Side-chain changes in an antibody Fv designed against an Elusimicrobiota peptidase-domain protein

The target was a peptidase S24/S26A/S26B/S26C domain-containing protein from unclassified Elusimicrobiota, possibly a single domain of it.

Target sequence: MKSGVEAFRLEGASMFPVFKPGGVVFVLSCSPHTSAFSLSAGDCAVYEFEGRTLLHRVVKAGAAGACFSDDAGRIKPHYVPWSAVRGKVVSRNPFAGGLAGFVYSRGRSLVFPLLNFLGLLPVQ

Starting Fv: VH: EVQLVESGGGVVQPGRSLRLSCAASEFTFSKHQMHWVRQAPGKGLEWVALIWYDGKDKYYADSVKGRFTISRDNSKNTLYLQMNSLRAEDTAVYYCARDKYDPTSPDFVMDVWGQGTTVTVSS VL: EIVMTQSPAFMSATPGDKVNISCKASQDVRDFLNWYQQKPGEAAIFIIQEATILNPGISPRFSGSGYGTDFTLTINNIESEDAAYYFCLQTDKVPFTFGGGTKVEIK

Backbone model:
């Protein structure tokens, strides 16, 4: 497999704090001559959806695409075909992918409201 | 009620072509992925093809890849299967099937099936 | 391609019996496993998705279990209308593949 690396500037806070607004993320894409992405639950990807370029987390990967959701819970989960995926996010942040990312994303809904109430989160 | 009605089956010689149609009614056709499934006489079910709701992504069983083309016309609520270079082993009842609409799930579930149309390939 | 092996190929049951049908995948398919019922001369109908989730229109006598490679369809308190072929289908990888089917007769 031949893959390229592409950089994207993130707008908005839908993936805060793992990806900060205004930050740059790097995406590993497949060459047009190779097979489908190796994305699993917890990974993040950049993809095209309804005319927009989005970065969100894989909830569950299937045979022909994946269901994506944002960590902030601001966008309804949605199913995206593999042909619309630009690439897999690569990051040194351990919560940007894999099992750690999956566990973090699931646990975030229990913890973030408490942290916000206590004033421990950045205002966006 | 939701209906799928297949047509276009018949008896043809090996090497010839047929085009199957599936007319959909009583649901929003353009929201659903669609499948073709076939069943040879006295045999089990074989998945044949899948098309995405917008017609852009298509998948095939290895046994038909390169010979069959799935397509759809959302303005006519119709699913098609173009079958070229037909072989004796393509003899079967061909069903169209609707995939369950669920934009939050990557699973595929054939929740409504048509009655089928029979294709016989023989000399 | 993932081979789905059903057993038994055929069984005969008495009304009121509990029936188990096995489906084994040649590779891990996680929970991407459907069950379908097909009566002779008819199209199939959908019974279970994601190995365990019952179609709301189907009798709660039907249930499914399993994950990965080993799956079971269970019919509790079997009735005469349950006489049919039963097929599992994996949808984890293209091409999607059916099991060979299990014919259930009611005495």

The site comprised two stretches of strand and loop, Val59 to Cys67 and Pro77 to Pro81, together with Phe49 and the helical residues Trp82 and Ser83. Binder residues carry the prefix H: (heavy chain) or L: (light chain), target residues carry none, and numbering is sequential along each chain. All structures and outcomes described here were computed, and none was measured. A script chose the changes, and each mutant was built on and compared with the best design so far, called the parent.

Against the parent, H:D57S was predicted to lose on binding. H:Asp57 in CDR-H2 had formed a hydrogen bond with target Ser83, which a shorter, neutral serine may be unable to keep. The mutant could not be placed confidently on the target and was discarded.

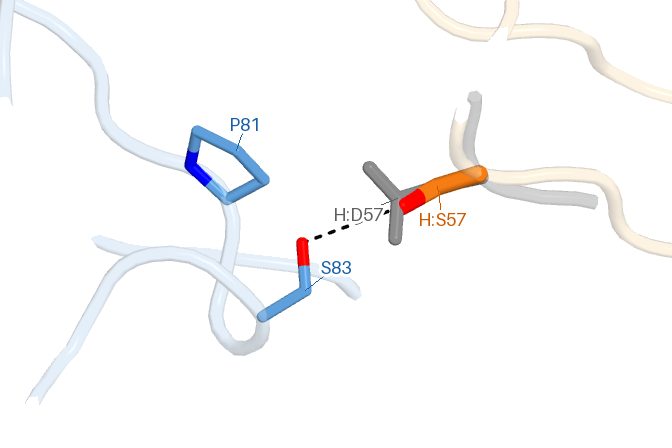
H:D57S beside target Pro81 and Ser83, with the old side chain in gray, the new one in orange and target residues in blue. Only one of the repeated predictions is pictured each time, with dashes for its possible hydrogen bonds; the text goes by what most predictions agree on, which may be fewer bonds.

The H:P106T/L:D92R/L:K93L mutant was modelled as a far weaker binder than the parent. H:Pro106 in CDR-H3 had rested against Lys60, Ala61, Gly62 and Tyr79, with its backbone hydrogen-bonded to Tyr79, whereas the CDR-L3 residues only grazed the target near Ala63. No reliable complex emerged, so the cost of a polar threonine could not be separated from that of the light-chain charge changes.

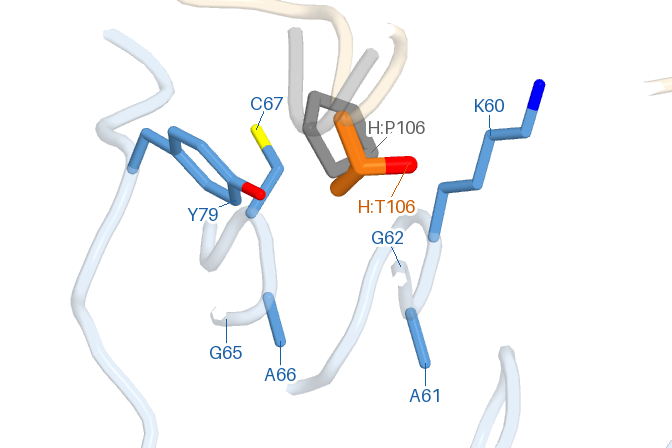
H:P106T with target Lys60, Ala61, Gly62, Cys67 and Tyr79.

As a result of H:P103F/L:K93M, predicted affinity decreased. H:Pro103 had made a backbone-to-backbone hydrogen bond with Tyr79, while L:Lys93 hardly reached Ala63. Phenylalanine may have altered the shape of CDR-H3, but the mutant's position was too uncertain to tell.

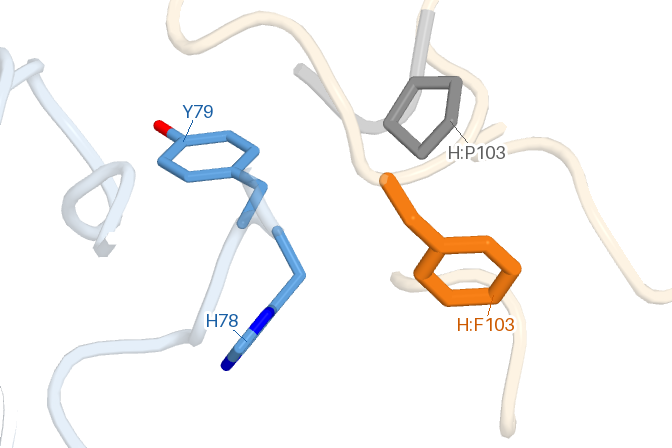
H:P103F beside target His78 and Tyr79.

With H:P106V/L:R30E/L:D92I, computed binding deteriorated sharply, and no dependable bound structure was obtained. Besides the well-packed proline and the peripheral L:Asp92, this mutant replaced L:Arg30 in CDR-L1, which had hydrogen-bonded to the Ala61 backbone. Glutamate cannot donate such a bond, which may have contributed.

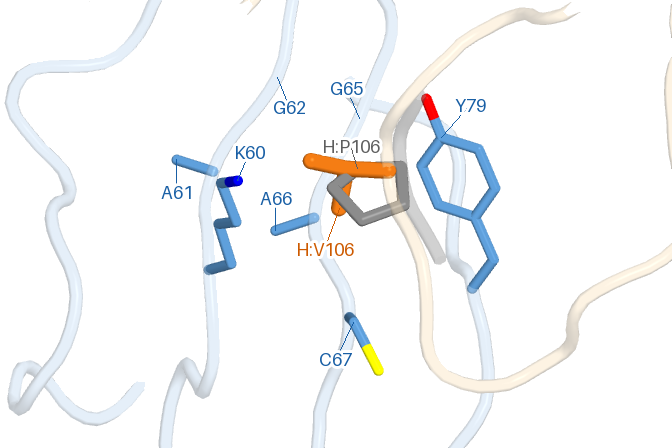
H:P106V among target Lys60, Ala61, Gly62, Cys67 and Tyr79.

The H:P106I/L:F96L mutant looked like a large step backward in the prediction. It removed both the proline ring beside Tyr79 and the aromatic ring of L:Phe96, which had covered Ala63. Aliphatic replacements may have fitted these surfaces less well, although the model gave no trustworthy arrangement to inspect.

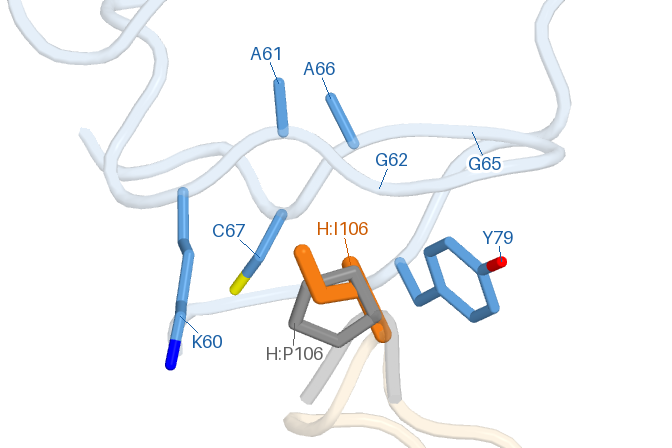
H:P106I with target Lys60, Ala61, Gly62, Cys67 and Tyr79.

Binding was expected to be severely compromised by H:S105Q/H:P106M/L:V94K. H:Ser105 had only brushed Cys67 and Tyr79, and L:Val94 had brushed Ala63. The new contacts were unresolved, but crowding around the former proline and a charge beside the nonpolar alanine were both plausible costs.

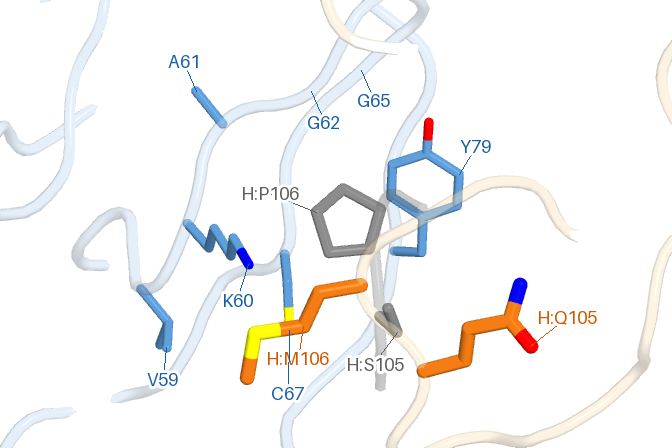
H:S105Q/H:P106M laid onto the parent's pose, with target Lys60, Ala61, Gly62, Cys67 and Tyr79.

Against the parent, H:T104G was predicted to tie on binding. H:Thr104 had leaned on Pro77, whereas glycine made only faint contact with Pro77 and Cys67. The threonine packing therefore appeared to contribute little. As with any tie, the parent was kept.

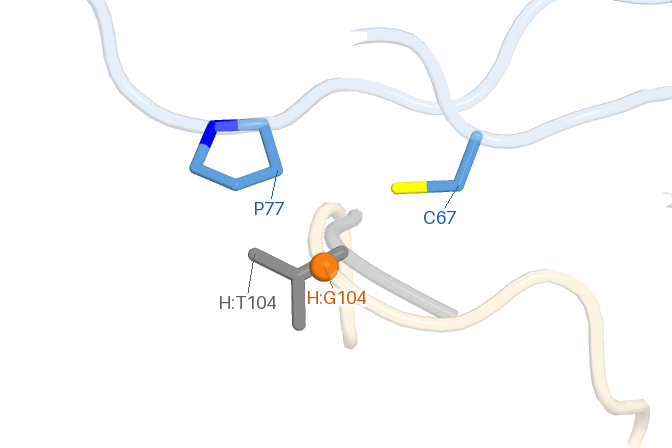
H:T104G beside target Cys67 and Pro77.

The H:P106V/L:D92N/L:K93L mutant was modelled as about as good a binder as the parent. H:Val106 lost the backbone hydrogen bond to Tyr79 but kept the proline's packing partners and added Ala66 and Cys67. Both light-chain replacements stayed marginal at Ala63. A compact nonpolar residue could thus stand in for proline, suggesting that the earlier loss with valine involved L:R30E or L:D92I.

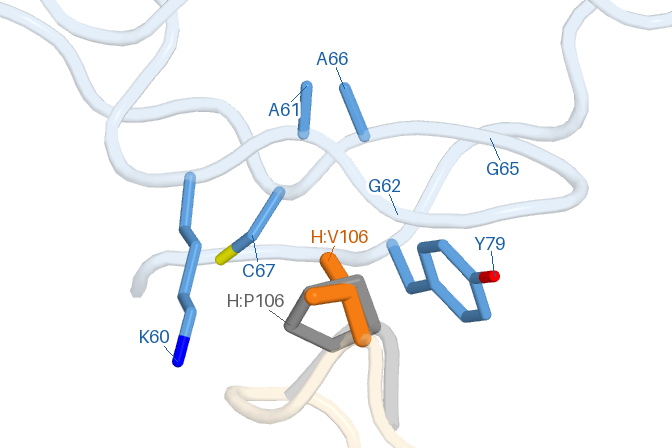
H:P106V with target Lys60, Ala61, Gly62, Ala66, Cys67 and Tyr79.

As a result of H:T104V/L:R30M/L:D31S, predicted affinity fell steeply, and the Fv found no well-defined position. Methionine could not reproduce the hydrogen bond from L:Arg30 to Ala61, nor serine the salt bridge from L:Asp31 to Lys60. Because H:104 had tolerated glycine, these CDR-L1 changes were the likelier cause, though neither was tested alone.

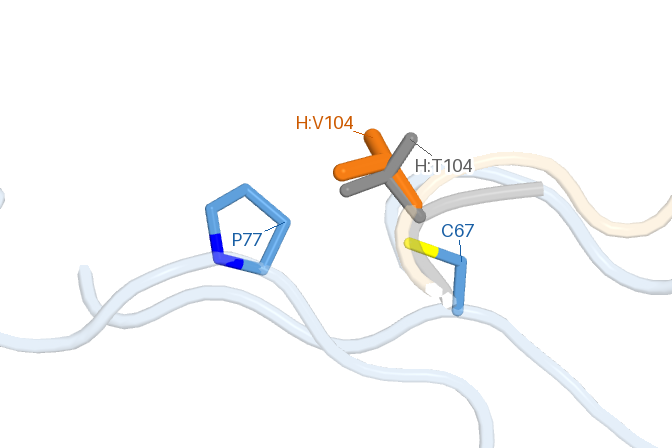
H:T104V laid onto the parent's pose, beside target Cys67 and Pro77.

With H:D99R/H:P103R, computed binding improved over the parent. H:Asp99 in CDR-H3 had made no consistent contact, but H:Arg99 reached Tyr79, whose aromatic ring suits a long, cationic side chain. H:Arg103 exchanged the backbone bond with Tyr79 for packing against Lys76 and Pro77. Neither change was isolated, and both were carried into the new parent.

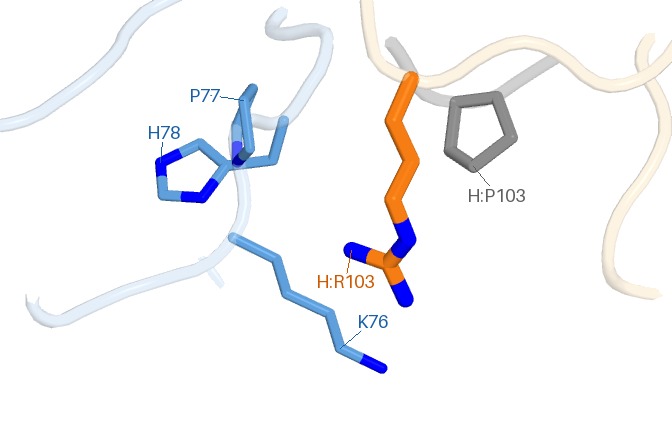
H:P103R with target Lys76, Pro77 and His78.

The H:R99K/H:F108T mutant looked essentially level with this parent in the prediction and was not kept. H:Lys99 still lay against Tyr79, while H:Thr108 gave up the phenylalanine's contacts with Ala64 and Tyr79. Gains in CDR-H2 may have compensated: H:Trp52 hydrogen-bonded to the Ala64 backbone and met Val80, and H:Asp57 settled against Pro81.

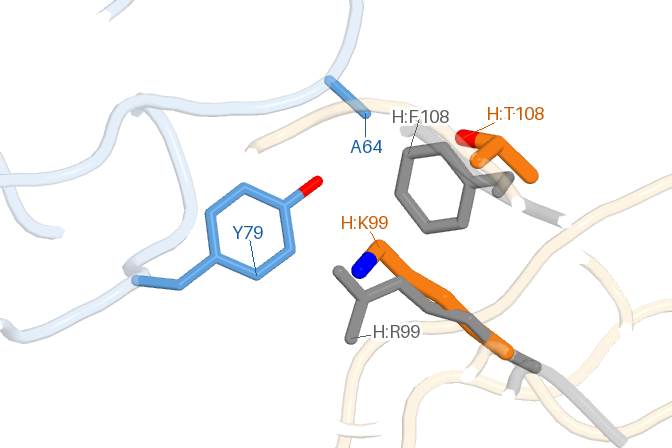
H:R99K/H:F108T with target Ala64 and Tyr79.

Binding was expected to be compromised by H:W52L/H:Y59I. H:Trp52 had spanned Ala64, Tyr79 and Pro81, and H:Tyr59 had covered Ala64, but leucine merely skimmed Pro81 and isoleucine Ala64. Tyr79 also lost its packing with H:Arg99 and H:Phe108 and its hydrogen bond with H:Pro106. One or both broad rings therefore seemed to help seat CDR-H3 as well.

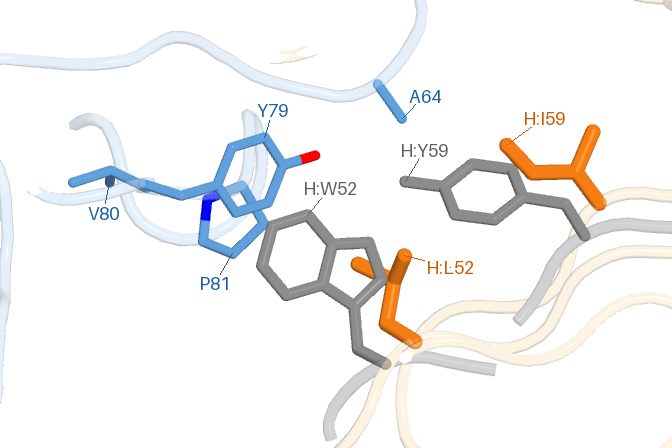
H:W52L/H:Y59I with target Ala64, Tyr79, Val80 and Pro81.

Against the parent, H:D54N was predicted to win on binding. H:Asp54 had no stable contact, and asparagine only just reached Pro81, so the benefit appeared indirect. H:Tyr53 gained a hydrogen bond to the Tyr79 backbone, H:Trp52 packed against Val80, and H:Asp57 against Pro81. Removing a negative charge may have let CDR-H2 sit closer to this uncharged strand. The change was carried forward.

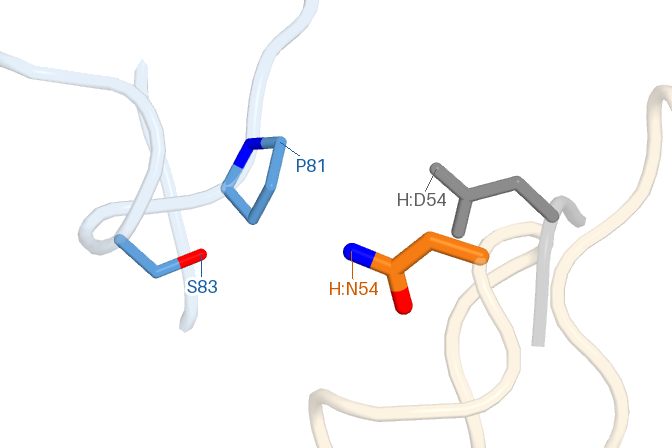
H:D54N beside target Pro81 and Ser83.

The H:S105T/H:P106I/H:F108Y mutant was modelled as a much weaker binder than the updated parent and could not be positioned reliably. All three CDR-H3 residues had bordered Tyr79, with H:Pro106 also fitting against Lys60 to Gly62 and Cys67. Each replacement was larger, so together they may have overfilled that space.

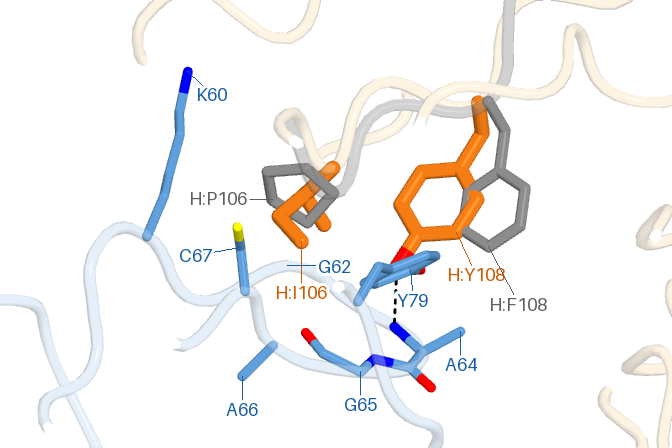
H:P106I/H:F108Y with target Lys60, Gly62, Ala64, Cys67 and Tyr79.

As a result of H:R103F/L:F32W, predicted affinity decreased. H:Phe103 removed a like charge near Lys76 and still packed there, but lost Pro77. L:Trp32 extended the phenylalanine's footprint on Lys60 and Gly62 to Ala61 and Tyr79. Meanwhile, H:Pro106 lost Ala61 and Gly62, and H:Thr104 lost Pro77. The larger ring may have displaced CDR-H3, outweighing new contacts that included a salt bridge from L:Glu50 to Lys60.

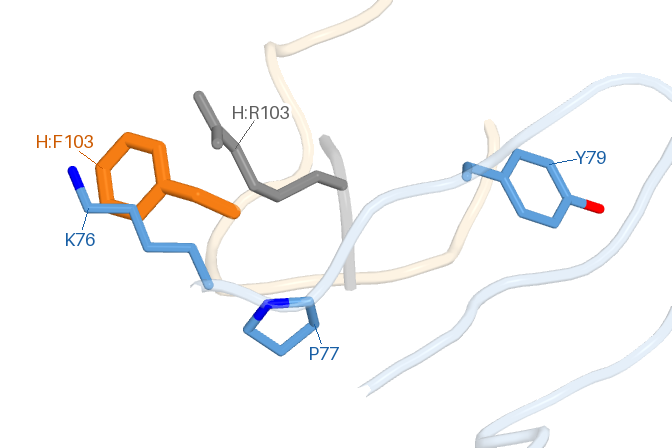
H:R103F with target Lys76, Pro77 and Tyr79.

With H:R103P/H:F108N/L:V94F, computed binding improved over the parent. Restoring H:Pro103 removed the positive charge beside Lys76 and left only light contacts around Pro77 to Tyr79. H:Asn108 likewise touched Ala64 and Tyr79 less than phenylalanine had. In contrast, L:Phe94 covered Ala63 and Ala64, where valine had only grazed Ala63, and H:Trp52 gained a hydrogen bond to the Ala64 backbone. Burial of the alanines and relief of repulsion were both plausible contributors. All three changes passed into the new parent.

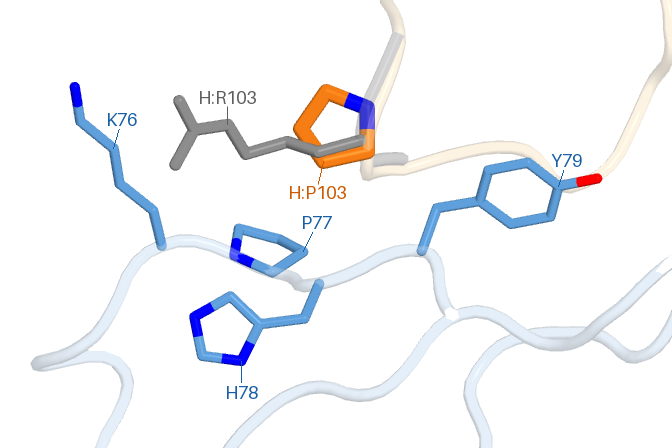
H:R103P with target Lys76, Pro77, His78 and Tyr79.

The H:L50F/H:S105T/L:D92S mutant looked no better or worse in the prediction and was set aside. H:Phe50 packed more fully against Ala64 than leucine had, but H:Tyr59 lost that contact, so one ring apparently replaced another. H:Thr105 and L:Ser92 remained peripheral. New contacts from H:Gln33 and H:Asn108 to Tyr79, and from L:Glu50 to Lys60, brought no net advantage, which the structure did not explain.

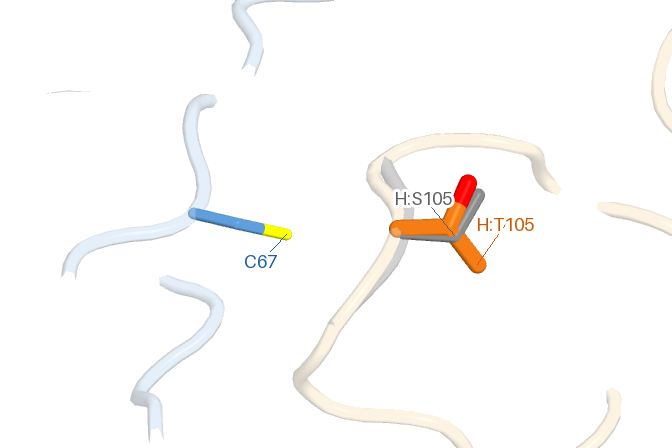
H:S105T beside target Cys67.

The best design overall carried H:D54N/H:D99R/H:F108N/L:V94F, with H:103 returned to its original proline. It was predicted to bind far better than the starting Fv, and its interface was modelled with confidence.

Final Fv: VH: EVQLVESGGGVVQPGRSLRLSCAASEFTFSKHQMHWVRQAPGKGLEWVALIWYNGKDKYYADSVKGRFTISRDNSKNTLYLQMNSLRAEDTAVYYCARRKYDPTSPDNVMDVWGQGTTVTVSS VL: EIVMTQSPAFMSATPGDKVNISCKASQDVRDFLNWYQQKPGEAAIFIIQEATILNPGISPRFSGSGYGTDFTLTINNIESEDAAYYFCLQTDKFPFTFGGGTKVEIK

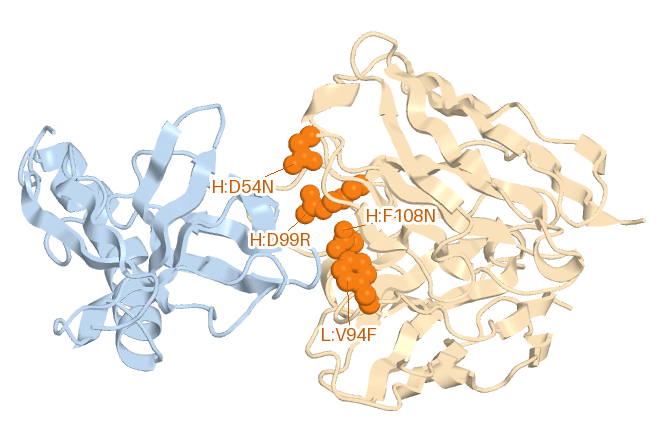
The whole final complex, with the target in pale blue, the binder in pale orange and side chains that differ from the start as orange spheres.

Taken together, the predictions favored a binder that covered the small target residues Ala63 and Ala64 with aromatic rings and surrounded Tyr79. H:Trp52, H:Tyr59, L:Phe94 and L:Phe96 supplied the rings. Tyr79 was met by a long basic side chain at H:99 and by hydrogen bonds from H:Gln33 and H:Tyr53, the latter appearing once H:54 was neutral. H:106 was best served by a compact nonpolar residue, proline or, in one combination, valine. Polar contacts framed this core: H:Asp57 with Ser83, L:Arg30 with the Ala61 backbone, and L:Asp31 with Lys60. H:104 and H:108 accepted smaller side chains.

The predictions disfavored shortening H:Asp57 to serine. On the less direct evidence of combined changes, they also argued against bulkier or polar residues at H:106, aliphatic replacements for the rings at H:52 and H:59, loss of the CDR-L1 charges, phenylalanine at H:103 and tryptophan at L:32.